The starting design was a nanobody against a GFA family protein from Pseudomonadota.

Target sequence: MNANSNSETLNGGCLCGAVRYQLKPPLRPSIACHCGQCRRTSGHYVSATAVSRQNFTLTRSDGLKWYRSSARARRGFCRECGSSLFWSADARDTISIMSGTIDGKTGLRTAAHICVADKGDYYELNPSEPQYDAHEYPPPPDSLPINE

Starting nanobody: QVQLQESGGGLVQAGGSLRLSCAASGNIRRINANGWYRQAPGKERELVASILEFNATNYADSVKGRFTISRDNAKNTVYLQMNSLKPEDTAVYYCAARQGEVSDFRGLYRSEVEYWGQGTQVTVSS

Predicted structure:
């Protein structure tokens, strides 16, 4: 018998409440992305988790707008308050969620930093967290996500 | 080349219920948005409900709490459950669909509709 036969959902949304969502675990560990698009959309870098699309539910979507940021991916944001919320690649069965938009305690840890070659010069990274110069992100170690 | 076929319309007493269905057929790859519009005599066609990617739903204020849009992707069928019907709901109801992506999640705007059904009459008697 597992200790919890039902995973607890997480809730989140934008600053103003016009976009709200629910996430059903498991969540991929948080990945920090320092690419130019992530810098521009956040003003810093992005920390994002992900779930399979079937485990992602919009509970309010009036404020949601998508920007097609490349041929392969879209970024979801709130048109009312400007919050950056989602990244979605067309070919993936997942949606990425900006970790800071999840309500309360997330249970997430940073698994890696990617696109570090484009990192801003105004901050330092925790040296104990793996770093990758480009968008390449190897699978996390077996001990990280609960969906192992 | 997608065809939409509505069913489930008819005559019902005020306070009653109807369920509309809209089956999509033809060259279907992926339907990113479905909606229901209605047009009463002498009025413009108006959006009643839409369902977008990620099951985002939108409703006209006049139907909130009474109507529910849902979708069965395996059957390429969208439904409109209409409860607590009022004479003001009398109209021709049209199924709408779009295979292209939708960027604005306030609803399936008429200008973004790629395919229309032929319409089904709903008449609510006093």
């Amino acid at each position: 018998m597992n200790a919890n036969s039902n995973s607890e959902t997480l809730n989140g949304g934008c600053l103003c409440g016009a976009v709200r969502y629910q996430l059903k675990p498991p969540l991929r560990p948080s990945i920090a992305c320092h690419c130019g698009q992530c810098r521009r959309t956040s003003g810093h870098y992005v920390s994002a988790t992900a779930v399979s699309r079937q485990n992602f539910t919009l509970t309010r979507s009036d404020g949601l707008k998508w920007y097609r940021s490349s041929a392969r991916a879209r970024r979801g944001f709130c048109r009312e308050c400007g919050s950056s919320l989602f990244w979605s690649a067309d070919a993936r069965d997942t949606i990425s969620i900006m970790s800071g938009t999840i309500d309360g305690k997330t249970g997430l840890r940073t698994a890696a930093h990617i696109c570090v070659a484009d990192k801003g010069d105004y901050y330092e990274l925790n040296p104990s967290e793996p770093q990758y110069d480009a968008h390449e992100y190897p699978p996390p170690p077996d001990s990280l996500p609960i969906n192992e | 080349q997608v065809q939409l076929q509505e069913s489930g319309g008819g005559l019902v007493q005020a306070g009653g219920s109807l369920r509309l269905s809209c089956a999509a057929s033809g060259n279907i790859r992926r339907i990113n948005a479905n909606g229901w519009y209605r047009q009463a005599p002498g009025k413009e066609r108006e959006l009643v409900a839409s369902i977008l990617e990620f099951n985002a739903t939108n409703y006209a204020d006049s139907v909130k709490g009474r109507f529910t849009i849902s979708r069965d992707n395996a059957k390429n069928t969208v439904y409109l459950q209409m409860n607590s019907l009022k004479p003001e709901d009398t109209a021709v109801y049209y199924c709408a669909a779009r295979q292209g992506e939708v960027s604005d999640f306030r609803g399936l705007y008429r200008s973004e509709v790629e395919y229309w059904g032929q319409g089904t009459q709903v008449t609510v008697s006093s």

The nanobody lay across several target strands and neighboring loops. In CDR2 (numbering is sequential along each chain), F54 rested against target F56, L58, W66 and I95. In CDR3, S103 and F105 formed backbone hydrogen bonds with target W66 and L64, respectively. Binder E53, E101 and D104 made salt bridges to target R74, R68 and R79, in that order. All structures and binding changes here are computed predictions, not observations. Each variant was made from the template, the best design up to that point.

The first variant, D104Q/F105M/R106F, replaced the acid paired with target R79, the ring against target L58, L64 and W66, and an arginine beside target D62 and R79. The predicted effect was strongly negative. No reliable pose emerged, but losing both a salt bridge and an aromatic contact was a plausible cause.

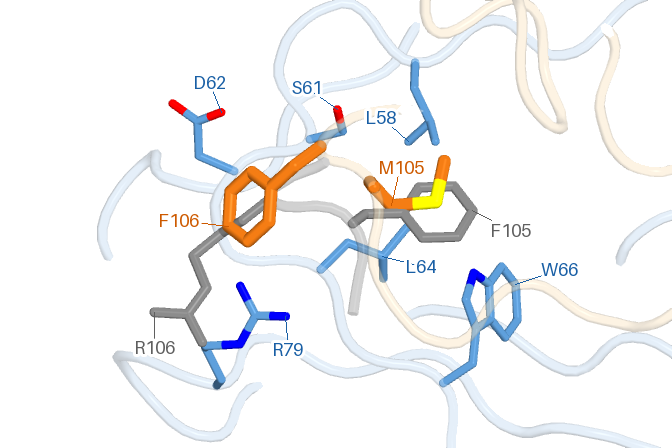
F105M and R106F near target L58, L64, W66 and R79, with old side chains gray, new ones orange and target residues blue. These views use one predicted model apiece and draw its polar contacts as dashes; the text follows the consensus of the predictions, so the two can differ.

V102Y/S103K/D104S changed a valine that grazed target W66 and R74, the serine bonded to W66, and the partner of target R79. Computed binding went down sharply, and the pose was uncertain. Adding a lysine and removing an acid probably suited this arginine-rich surface poorly.

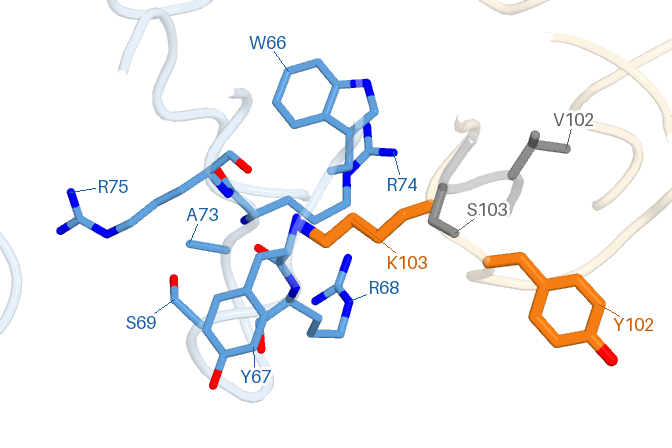
S103K and V102Y, overlaid on the template pose, near target W66, R68 and R74.

S103T/F105L altered the two residues paired with the backbone of target W66 and L64. It was predicted to weaken binding greatly. With no dependable pose, the effects of threonine's branching and the missing ring could not be separated.

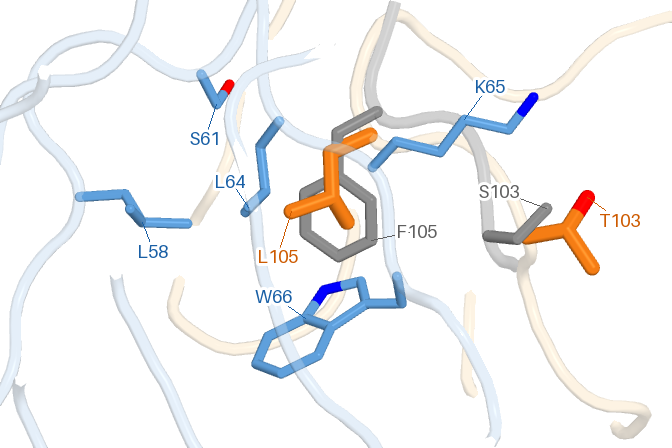
F105L and S103T, overlaid on the template pose, near target L58, L64 and W66.

N34M/F105Y changed a CDR1 residue with no stable target contact and added a hydroxyl to the ring facing target L58, L64 and W66. The pair was computed to be highly unfavorable. The variant could not be placed reliably, and the cause was unclear.

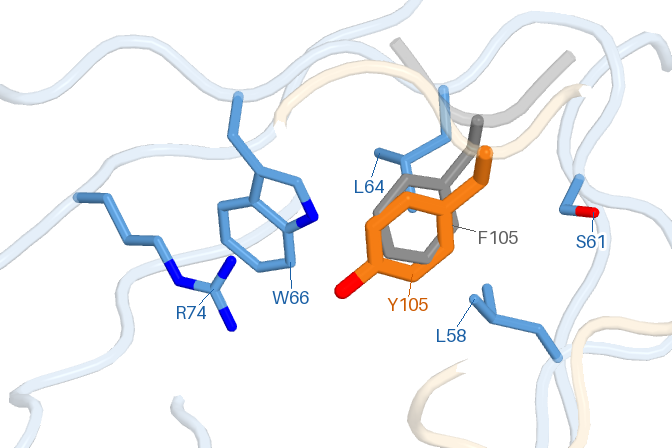
F105Y near target L58, S61, L64 and W66.

F54N/F105L replaced both phenylalanines lying against target L58 and W66. This was expected to hurt considerably. No convincing pose was found, perhaps because the smaller side chains covered too little of the hydrophobic patch.

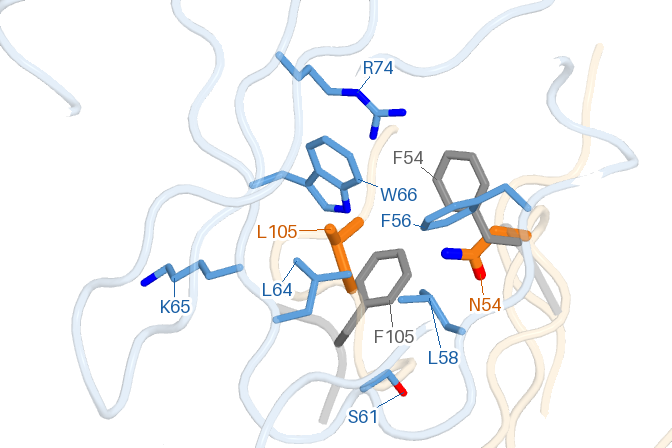
F105L and F54N, overlaid on the template pose, near target F56, L58 and W66.

V102I/S103D/F105Y changed the valine near target R74, the serine bonded to target W66 and the ring against target L58, L64 and W66. The predicted effect was positive, and this variant became the template. I102 made a backbone hydrogen bond to target R74. D103 kept the backbone bond to W66, leaned against that residue and formed a salt bridge with R74, while Y105 additionally reached target S61. Binder F54 left W66 but gained contact with target R53 and a backbone bond to L58. An extra acid plausibly suited the basic surface, although no mutation was tested alone.

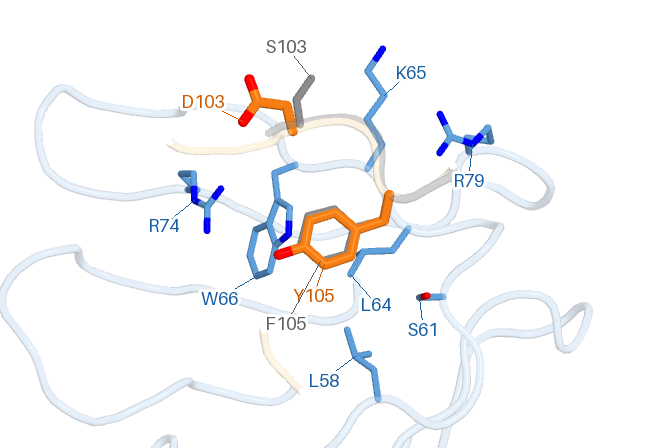
F105Y and S103D near target S61, L64, W66 and R74.

N34M/E112L replaced two residues, in CDR1 and CDR3, that lacked stable target contacts. Computed binding went up, and both mutations joined the template. Neither new residue engaged the target steadily, so the contacts did not explain the gain. The template now held both N34M and F105Y, which had fared badly as a pair, suggesting that their effect depended on the surrounding sequence.

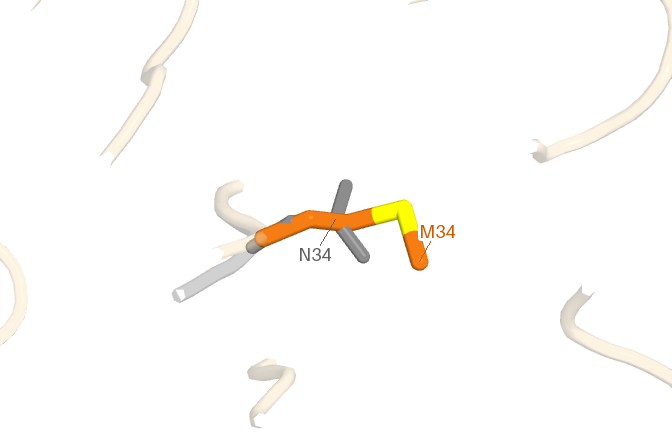
N34M, with no target residue close enough to draw.

T57L/R106Y changed a binder threonine that brushed target S61 and the arginine lying against target R79. It was predicted to weaken binding substantially, and no reliable pose remained. R106 may have been useful despite the neighboring like charge, or the leucine may have been responsible.

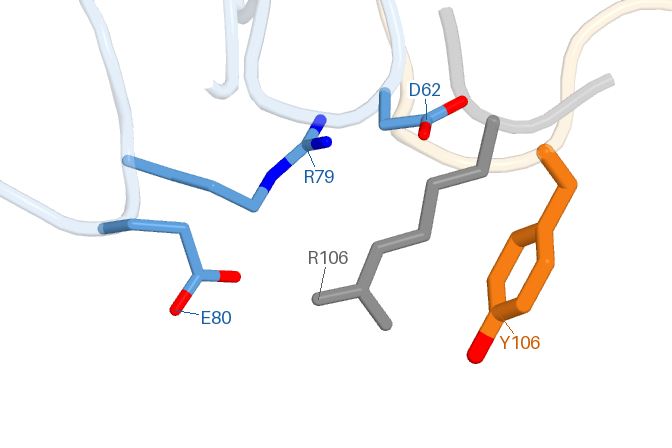
R106Y near target D62, R79 and E80.

A56S/D104E made the residue touching target L58 polar and lengthened the acid paired with target R79. The result was computed to be very unfavorable, with an unresolved pose. Since the charge was preserved, the cost may have come from altered salt-bridge geometry or from a hydroxyl beside the leucine.

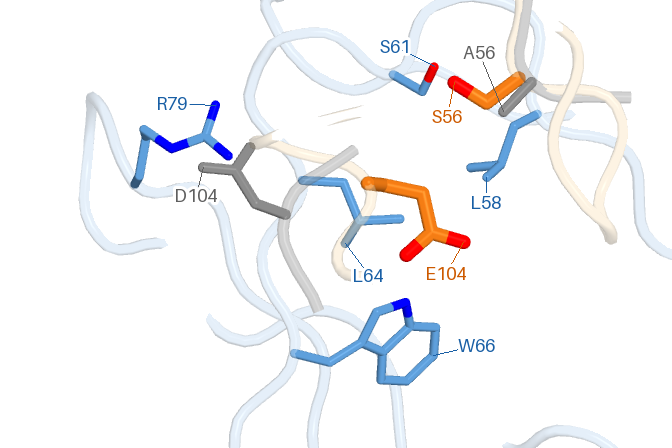
D104E and A56S, overlaid on the template pose, near target L58 and R79.

R30T/N58D replaced a CDR1 arginine without a stable contact and the asparagine hydrogen-bonded to target D62. The predicted effect was negative. Neither new residue held a target contact, and binder D58 was probably repelled by D62.

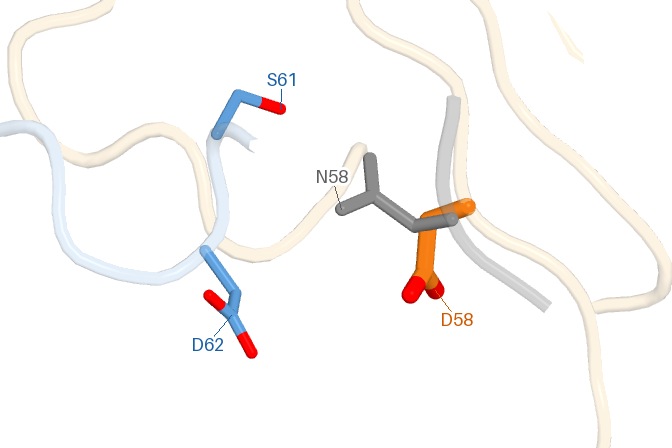
N58D near target S61 and D62.

A56V/D104W enlarged the residues contacting target L58 and R79. Computed binding fell steeply. The pose was uncertain, but tryptophan could not have kept the salt bridge, and either larger side chain might have crowded the interface.

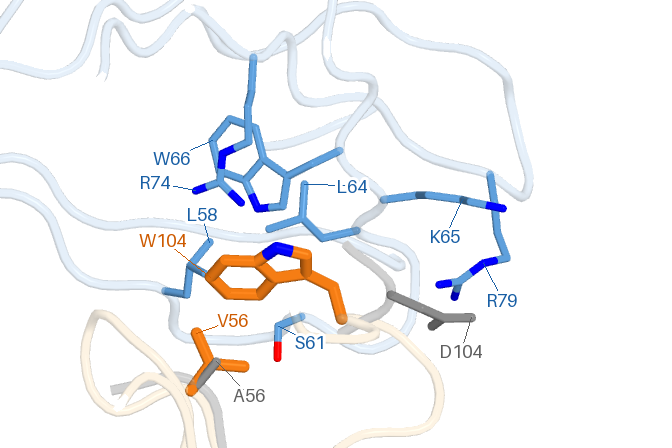
D104W and A56V, overlaid on the template pose, near target L58, L64 and R79.

N55S/D104N shortened the residue against target T57 and neutralized the partner of target R79. It was expected to hurt greatly. S55 only skimmed target T57 and L58, and N104 only skimmed target L64. Binder N58 lost its bond to target D62, Y105 its backbone bond to L64, and R106 its contact with R79. New links from binder R30 to the backbone of target D90 and from binder D103 to target K65 did not compensate. The pattern suggested that the D104 salt bridge helped hold nearby contacts in place.

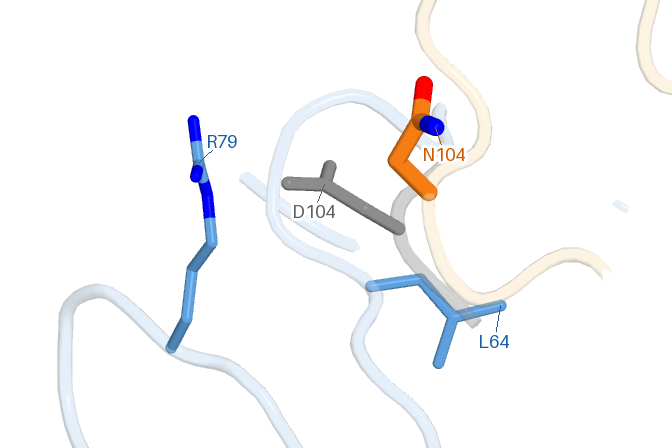
D104N near target L64 and R79.

F54Y/T57G/D104P altered the ring against target R53, F56 and L58, the threonine near target S61 and the acid paired with target R79. The predicted effect was strongly negative, and no trustworthy pose emerged. Proline removed the charge and may have distorted CDR3, though the other mutations could have contributed.

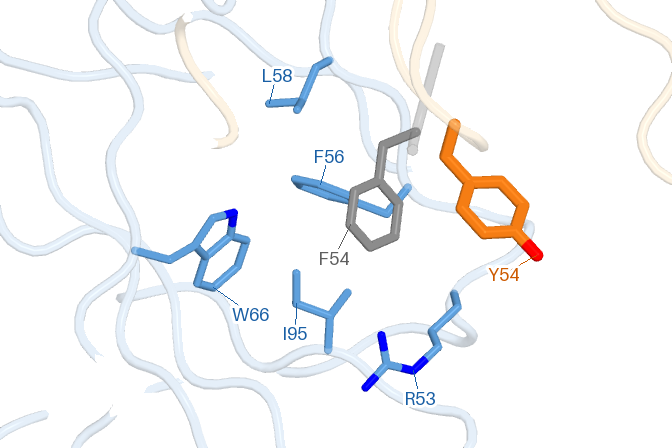
F54Y, overlaid on the template pose, near target R53, F56 and L58.

F54L/Y105W shrank one residue flanking target L58 and enlarged the other, which also touched target S61, L64 and W66. This was computed to be highly unfavorable. The variant had no reliable placement, possibly because the patch required particular shapes as well as hydrophobicity.

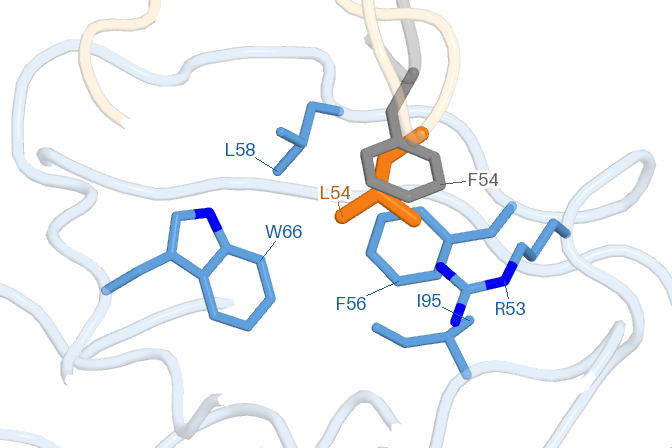
F54L near target R53, F56, L58 and I95.

I31L/I102V changed a CDR1 residue with no stable contact and reverted the residue with a backbone bond to target R74. Computed binding was essentially unchanged, and the template was kept. L31 made no steady contact, while V102 lost the bond and only grazed target W66 and R74. That bond probably mattered little, unless I31L offset its loss.

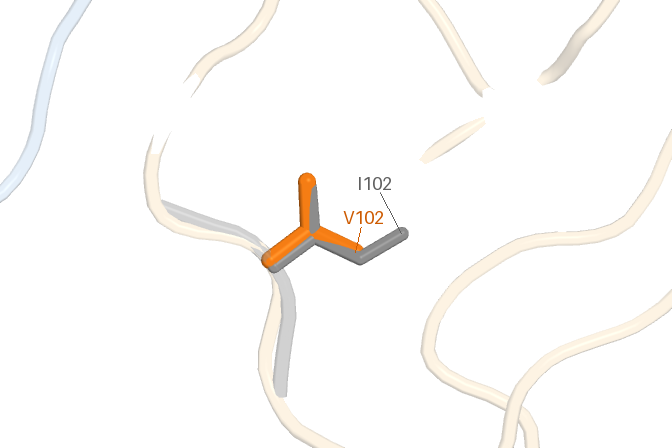
I102V, with no target residue close enough to draw.

The best design carried N34M/V102I/S103D/F105Y/E112L. It was predicted to bind far better than the starting nanobody, with moderate confidence in the modelled interface.

Final nanobody: QVQLQESGGGLVQAGGSLRLSCAASGNIRRINAMGWYRQAPGKERELVASILEFNATNYADSVKGRFTISRDNAKNTVYLQMNSLKPEDTAVYYCAARQGEIDDYRGLYRSLVEYWGQGTQVTVSS

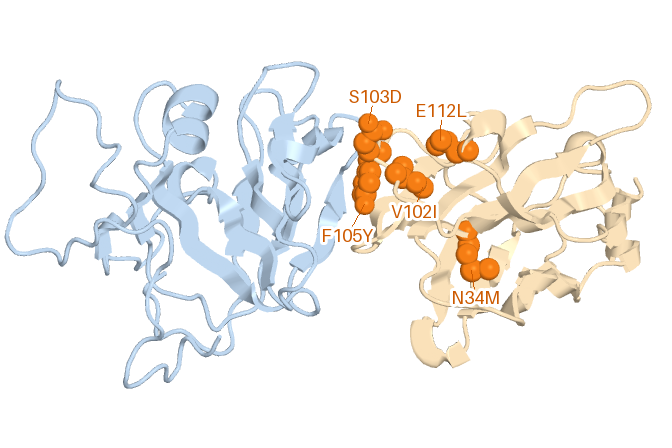
The final complex, with the target pale blue, the binder pale orange and the mutated side chains as orange spheres.

Overall, the predictions favored aromatic residues on the hydrophobic patch around target L58, with phenylalanine at binder position 54 and tyrosine or phenylalanine at 105. They also favored backbone pairing of binder 54, 103 and 105 with target L58, W66 and L64, and acids at binder 53, 101, 103 and 104 near the target's basic residues. Aspartate at 104 was the most consistent preference: every variant that replaced it, even with glutamate or asparagine, was predicted to bind far worse, although each carried other mutations. With the same caveat, the predictions favored keeping binder A56, N58 and R106, and accepted valine or isoleucine at 102. They argued against removing either aromatic ring, putting a positive charge at binder 103, or placing an acid opposite target D62.